# Editing a nanobody against the delta subunit of ATP synthase

The target is the delta subunit of F0F1 ATP synthase from Candidatus Borkfalkia, possibly a single domain of it. The site spans one face of a helix, a neighboring strand and the loops leading into them. The binder is a 126-residue nanobody. Every structure here is a computed model, and every binding outcome is a prediction drawn from those models.

Target sequence: MNTHGEETARVILARKPDADIVEKITAFTHSRGCTKVKYVIDPKIIGGIIIYIGDVIYDGSVRSRLENIKHSL

Starting nanobody: EVQLLESGGGLVQAGDSLRLSCAASGRTDDIYAMGWFRQAPGKEREFVAAIIWQVGVTYYADSVKGRFTISRDNAKNTVYLQMNSLKPEDTAIYYCAASLRIFPGSRPGPSQFDYWGQGTQVTVSS

Here is the predicted structure of the unmutated complex.
């Protein structure tokens, strides 16, 4: 277990994902050391997706790291 | 811990339908996914279907696609397996399983699941 790879990522999505999106989110969060994910659907978020892993925030509004996930939403 | 209680198994004829239920209790807030496996005599336990709890995404083994449907009732912490067009080849003990962890791909193996029910027998006669 890495020092910033908490076991649980918190994933906020603007809408319900399909299986392809779940697979992409799983790959991303796993690459950051997460073994667990909790999803929240919040239609009010901008950019379609926000992922919290420990103190780090990955916001889909401007970050290229999430572009392939964001465009699939 | 999580406890899983299956119900709904039985003896039916080919072509019939049957619905299995699995109620989860205990520390259910941490459940990532629930699913069903089955084991026929002399065979390995095989994946049947799974559902990602919080978002409702479903996965199916090829052998059951179009015939079986997994669904959930969040208020009851219960997952269902609707089995239509049953065949003798579907005869097996069906196990409910729960995972607290993410799993790679669309076809999780038994090692990806942390908790198991005791199983319920489904027998399909010709």
């Amino acid at each position: 277990m890495n020092t910033h790879g908490e076991e649980t990522a918190r994933v906020i999505l603007a809408r319900k994902p399909d299986a392809d999106i779940v697979e992409k989110i799983t790959a991303f969060t796993h690459s950051r050391g997460c073994t667990k994910v909790k999803y929240v659907i919040d239609p009010k978020i901008i950019g379609g997706i926000i992922i919290y892993i420990g103190d780090v925030i990955y916001d889909g509004s401007v970050r290229s790291r999430l572009e392939n996930i964001k465009h699939s939403l | 811990e999580v406890q899983l209680l299956e119900s709904g198994g039985g003896l039916v004829q080919a072509g019939d339908s049957l619905r299995l239920s699995c109620a989860a209790s205990g520390r259910t807030d941490d459940i990532y996914a629930m699913g069903w496996f089955r084991q026929a005599p002399g065979k390995e336990r095989e994946f049947v279907a799974a559902i990602i709890w919080q978002v409702g995404v479903t996965y199916y083994a090829d052998s059951v696609k179009g015939r079986f449907t997994i669904s959930r009732d969040n208020a009851k912490n219960t997952v269902y397996l609707q089995m239509n067009s049953l065949k003798p080849e579907d005869t097996a003990i069906y196990y409910c399983a729960a995972s607290l962890r993410i799993f790679p791909g669309s076809r999780p193996g038994p090692s990806q699941f942390d908790y198991w029910g005791q199983g319920t027998q489904v027998t399909v006669s010709s």

Residues are numbered sequentially along each chain, not by an antibody scheme. The target's helix includes Ala19, Val22, Glu23, Thr26 and His30, and its strand includes Lys36 through Tyr39. The nanobody faces them with its three binding loops, CDR1, CDR2 and CDR3.

1. What does serine in place of the binder's Tyr32 do? Predicted binding is much weaker. This CDR1 tyrosine only grazes the target's Val22, Thr26, Val37 and Tyr39, yet with serine the complex cannot be modeled reliably. The ring may fill space between helix and strand, or support the binder's own loops.

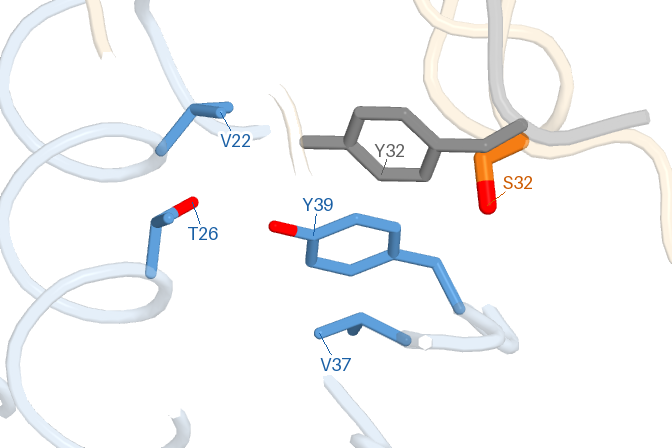
Serine in place of Tyr32 near target Val22, Thr26, Val37 and Tyr39, with the old side chain gray, the new one orange and target residues blue. Dashes in these pictures mark polar contacts in a single prediction; the description keeps to bonds found in a majority of the models.

2. How does alanine in place of Asp30 in CDR1 fare? Predicted affinity is about the same. Aspartate forms a salt bridge with the target's Lys38, while alanine makes no lasting contact. That charge pair seems to add little, perhaps because water competes for it. The starting design stays.

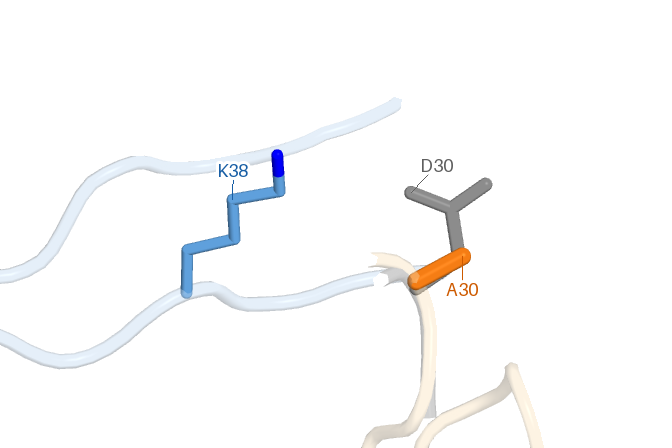
Alanine in place of Asp30, with target Lys38.

3. What about leucine in place of Arg101 in CDR3? Computed binding goes down. Arginine only brushes the target's Thr35 and Lys36, and the leucine variant has no dependable placement on the target. Such light contacts do not explain the loss.

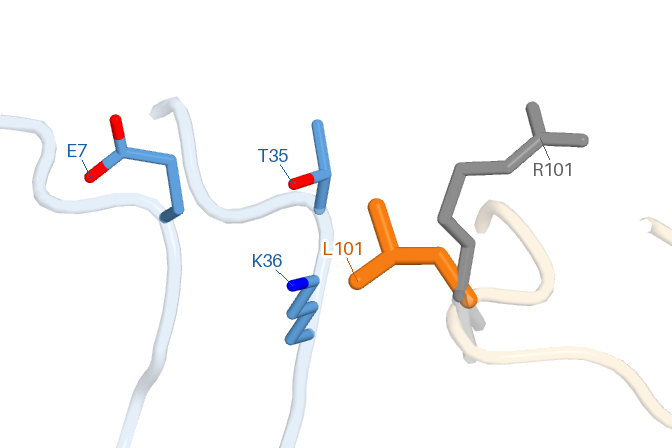
Leucine in place of Arg101, overlaid on the earlier design's pose, with target Glu7, Thr35 and Lys36.

4. What follows from asparagine in place of Gly56 in CDR2? Predicted binding is essentially unchanged. Both residues just skim the target's Lys16, so there appears to be room for a side chain but little for it to do. The edit is not kept.

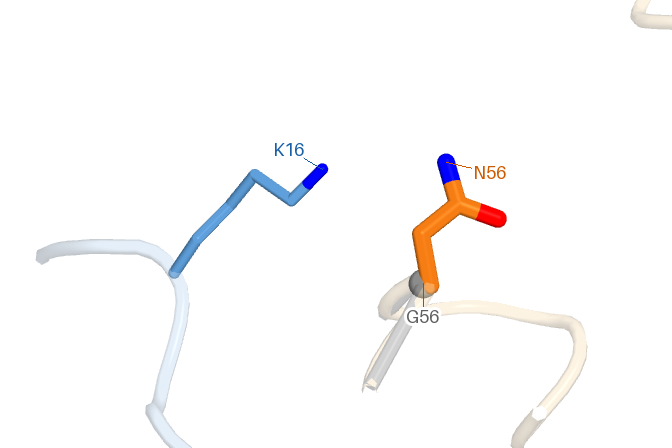
Asparagine in place of Gly56, with target Lys16.

5. How do alanine in place of Asp30 and arginine in place of Ile102 work together? Predicted affinity drops sharply. Ile102, in CDR3, nestles among the target's Thr26, His30, Thr35, Lys36 and Val37, with a backbone-to-backbone hydrogen bond to Thr35. The variant yields no trustworthy pose. Since the alanine alone is neutral, arginine is the likely cause: a long, charged side chain is a poor substitute in a snug hydrophobic contact.

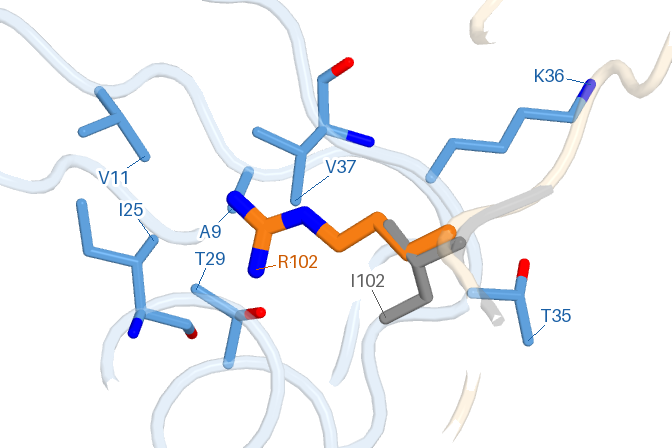
Arginine in place of Ile102, overlaid on the earlier design's pose, with target Ala9, Val11, Ile25, Thr29, Thr35, Lys36 and Val37.

6. What happens with isoleucine in place of Tyr32? Predicted affinity is far lower. As with serine, tyrosine's light contacts with helix and strand give way to an uncertain pose. Hydrophobic character alone apparently cannot replace this side chain.

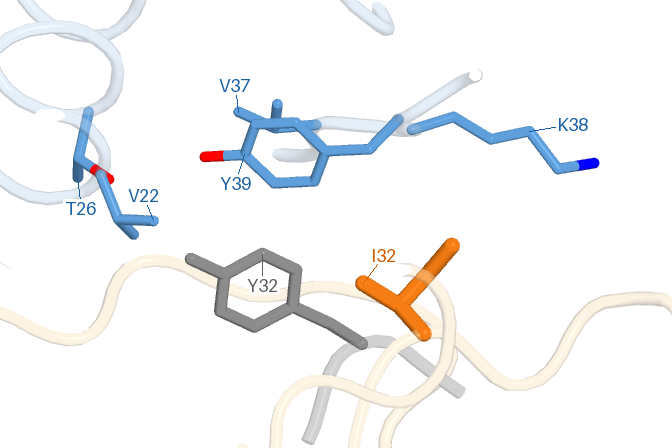
Isoleucine in place of Tyr32, with target Val22, Thr26, Val37, Lys38 and Tyr39.

7. Where does lysine in place of Gly105 in CDR3 lead? Predicted binding is stronger, and this becomes the best design so far. Glycine grazes the target's Glu23, and lysine finds no lasting partner, but the binder's neighboring Pro104 now rests against the target's His30. The benefit may be indirect, with the loss of a flexible glycine settling the loop.

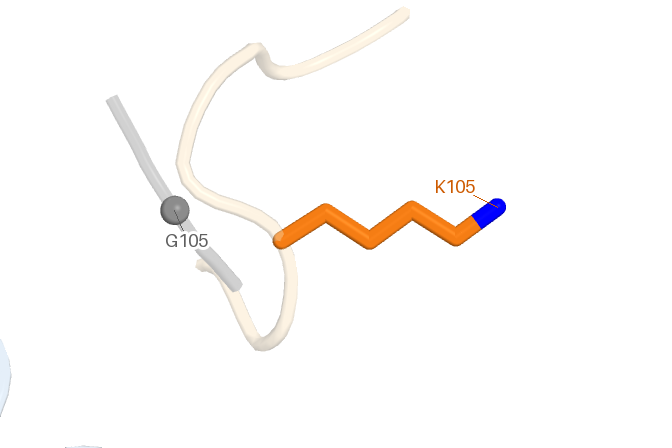
Lysine in place of Gly105, with no target residue close enough to draw.

8. And arginine in place of the binder's Pro104? Predicted affinity decreases. Arginine keeps proline's contact with the target's His30 and adds a hydrogen bond to it. Proline restricts the backbone, and that stiffness may be worth more than the new bond.

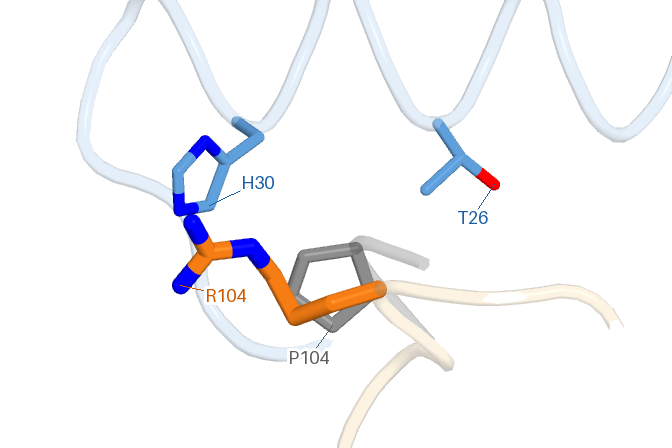
Arginine in place of Pro104, with target Thr26 and His30.

9. What does aspartate in place of Gln54 in CDR2 bring? Computed binding goes up, and the edit joins Lys105 in the best design so far. Glutamine lies against the target's Lys38 and Tyr39 and hydrogen-bonds to the Tyr39 backbone. Aspartate keeps both Tyr39 interactions and forms a salt bridge with Lys38. The binder's Asp30 loses its own bridge to that lysine, while its Asp29 gains a backbone hydrogen bond to it. Position 54 seems the better place for the negative charge.

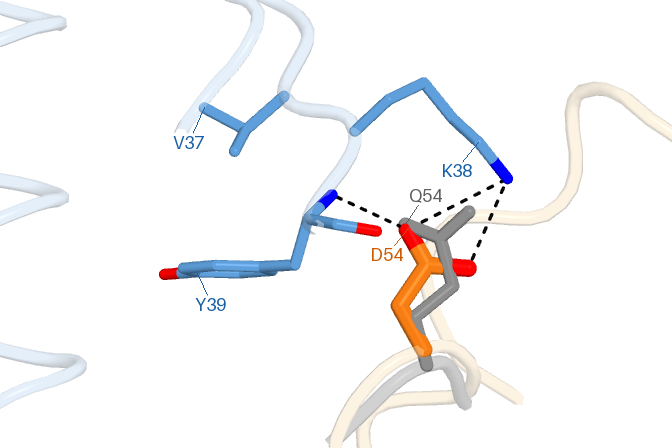
Aspartate in place of Gln54, with target Val37, Lys38 and Tyr39.

10. Does glutamate in place of the binder's Lys105 matter? Predicted affinity holds level, so lysine stays. Neither residue keeps in contact with the target. The indifference to charge reversal suggests that the earlier gain here does not come from lysine's positive charge.

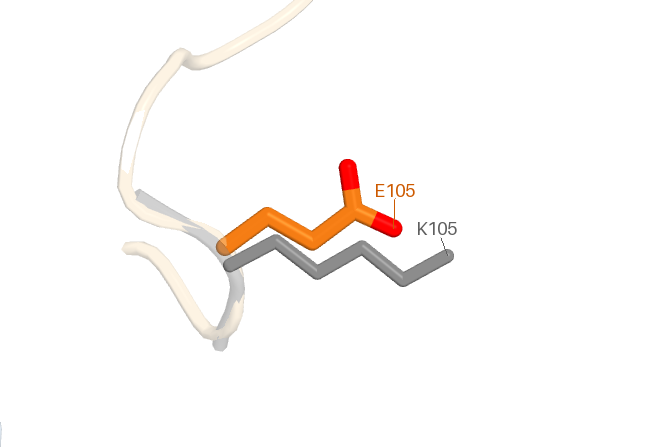
Glutamate in place of Lys105, with no target residue close enough to draw.

11. How about isoleucine in place of Val57 in CDR2? Predicted binding is weaker. Valine fits against the target's Pro17, Asp18, Ala19 and Val22, at the start of the helix. Isoleucine retains these contacts except for Pro17, which suggests that even one extra carbon disturbs the fit.

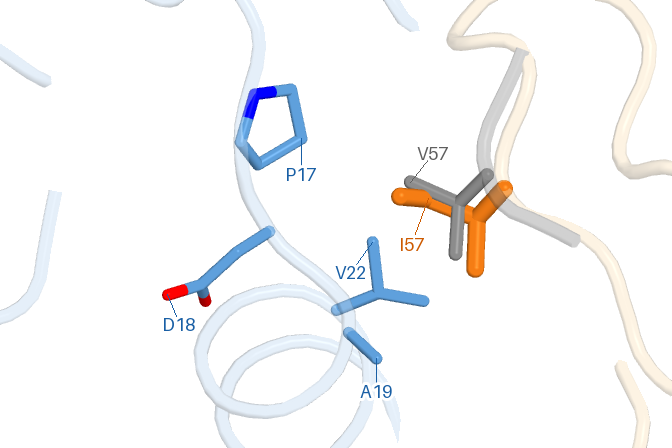
Isoleucine in place of Val57, with target Pro17, Asp18, Ala19 and Val22.

12. What comes of glutamate in place of Gln112 in CDR3? Computed binding stays about where it is, and the edit is left behind. Neither side chain engages the target. The binder's Tyr59 picks up a contact with the target's Ala19, without evident benefit.

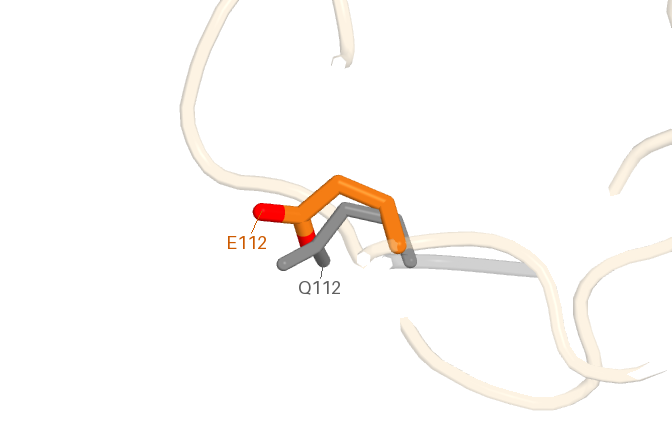
Glutamate in place of Gln112, with no target residue close enough to draw.

13. What about glutamate in place of Lys105 together with arginine in place of Gly109, both in CDR3? Predicted affinity increases, and both edits enter the best design so far. Unlike lysine, Glu105 now lies against the target's Val22 and Thr26 and hydrogen-bonds to Thr26. The binder's Tyr32 also bonds to Thr26, and its Tyr59 meets the target's Ala19 and bonds to its backbone. Position 109 stays clear of the target. Because the glutamate alone is neutral, Arg109 may reshape the loop, though whether it would help without Glu105 is untested.

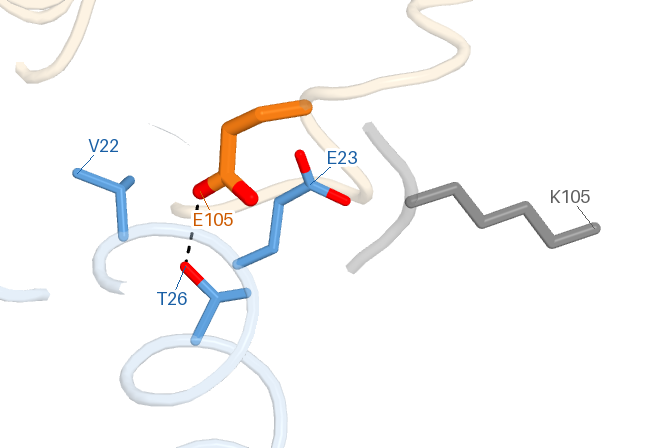
Glutamate in place of Lys105, with the old binder overlaid on the new pose, and target Val22, Glu23 and Thr26.

14. What is the effect of tryptophan in place of Leu100 in CDR3? Computed binding goes down steeply. Tryptophan presses against the target's Lys36, which leucine only skims, and the binder's Pro104 regains contact with His30. But the binder's Tyr32 loses its bond to Thr26, and its Tyr59 loses both the Ala19 bond and a contact with Glu23. The bulky ring probably shifts the binder's seating on the helix.

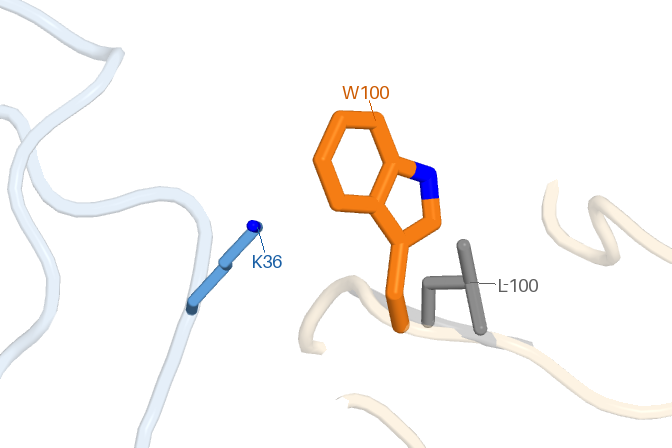
Tryptophan in place of Leu100, with target Lys36.

15. How does serine in place of Phe103 in CDR3 turn out? Predicted affinity is lower. Both residues only brush the target's Thr26, but the same Tyr32 and Tyr59 interactions disappear. The binder's Tyr32 now meets the target's Val37, and its Pro104 meets His30. Phenylalanine may act as internal support for the loops.

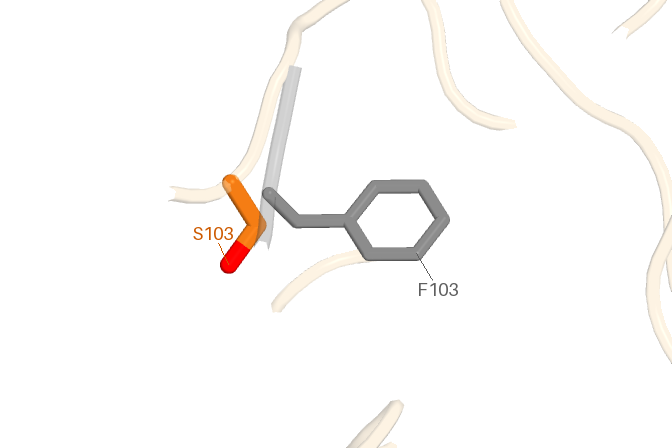
Serine in place of Phe103, with no target residue close enough to draw.

16. What do aspartate in place of Tyr32 and arginine in place of Ser106 in CDR3 do? Predicted binding is far weaker. Asp32 gives up the bond to the target's Thr26 and merely grazes Val37. Arg106 trades serine's hydrogen bond to the target's Glu23 for salt bridges with Asp20 and Glu23, and the binder's Asp30 pairs with Lys36. Meanwhile Tyr59 loses its Ala19 bond and Glu23 contact, and Glu105 leaves Val22. The new charge pairs apparently cannot compensate, though the loss cannot be assigned to either edit.

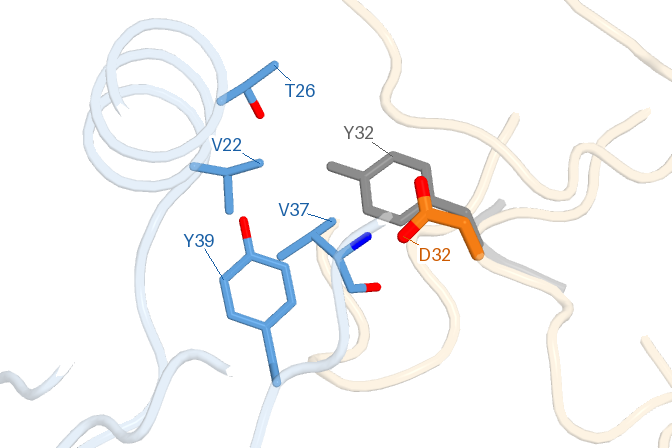
Aspartate in place of Tyr32, with target Val22, Thr26, Val37 and Tyr39.

17. And phenylalanine in place of Tyr32 with aspartate in place of Ser106? Predicted affinity decreases greatly. Lacking a hydroxyl, Phe32 cannot bond to the target's Thr26 and leans on Val37 instead. Asp106 loses touch with the target's Glu23, plausibly through repulsion. The same Tyr59 and Glu105 interactions go, despite new contacts from the binder's Ile52 to Tyr39 and Pro104 to His30. Either edit, or both, could be responsible.

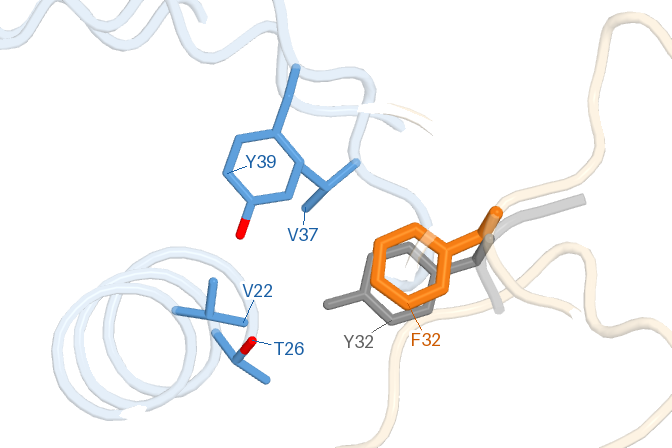
Phenylalanine in place of Tyr32, with target Val22, Thr26, Val37 and Tyr39.

18. What does isoleucine in place of Ser106 do by itself? Computed binding goes down. Isoleucine cannot make serine's hydrogen bond to the target's Glu23 and only skims it. The binder's Ile52 reaches the target's Tyr39, but the Tyr32 and Tyr59 hydrogen bonds vanish, along with Tyr59's Glu23 contact. The small hydroxyl seems to help hold a wider network together.

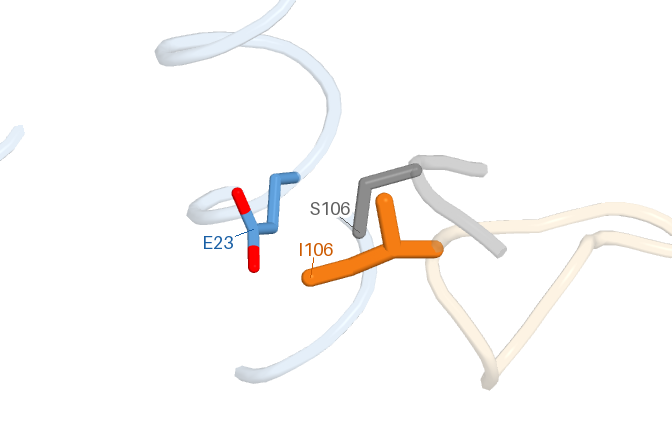
Isoleucine in place of Ser106, with target Glu23.

19. What happens with tryptophan in place of Tyr59 in CDR2? Predicted binding is weaker. Tyrosine lies along the target's Ala19 and Glu23 and bonds to the Ala19 backbone, whereas tryptophan settles on Val22. The binder's Ile52 gains contacts with Val22 and Tyr39, and Pro104 with His30, but Glu105 leaves Val22 and neither it nor Tyr32 bonds to Thr26. The larger ring may crowd out Glu105.

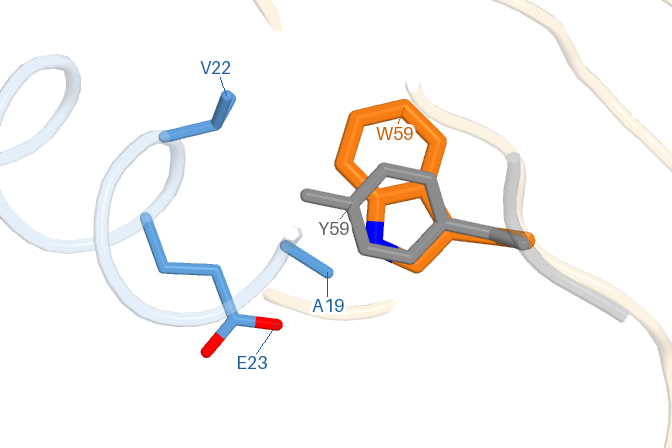
Tryptophan in place of Tyr59, with target Ala19, Val22 and Glu23.

The best design overall is variant 13, with aspartate in place of Gln54, glutamate in place of Gly105 and arginine in place of Gly109. Its interface is modeled with confidence, and its predicted affinity is far higher than the starting design's.

Final nanobody: EVQLLESGGGLVQAGDSLRLSCAASGRTDDIYAMGWFRQAPGKEREFVAAIIWDVGVTYYADSVKGRFTISRDNAKNTVYLQMNSLKPEDTAIYYCAASLRIFPESRPRPSQFDYWGQGTQVTVSS

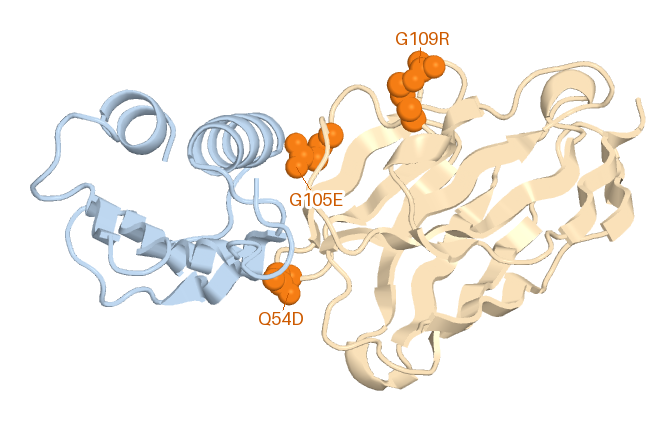
The whole final complex, with the target pale blue, the binder pale orange and side chains that differ from the start as orange spheres.

So what does this target want? The predictions favor compact hydrophobic side chains at both ends of the site. The binder's Ile102 sits between helix and strand, while Val55 covers the target's Pro17 and Tyr39, and Val57 covers Pro17, Ala19 and Val22. On the strand, they favor aspartate at binder position 54, pairing with the target's Lys38 and bonding to the Tyr39 backbone.

Along the helix, the predictions favor precisely placed hydrogen-bonding groups: the binder's Tyr32 and Glu105 for Thr26, Tyr59 for the Ala19 backbone and Ser106 for Glu23. Glu105 makes its contacts only once Arg109 accompanies it. The models argue against extra bulk at binder positions 57, 59 and 100, against a charge at 102, and against replacing Tyr32, Arg101, Phe103, Pro104 or Ser106. Above all, they disfavor new contacts that come at the cost of the hydrogen bonds to the helix.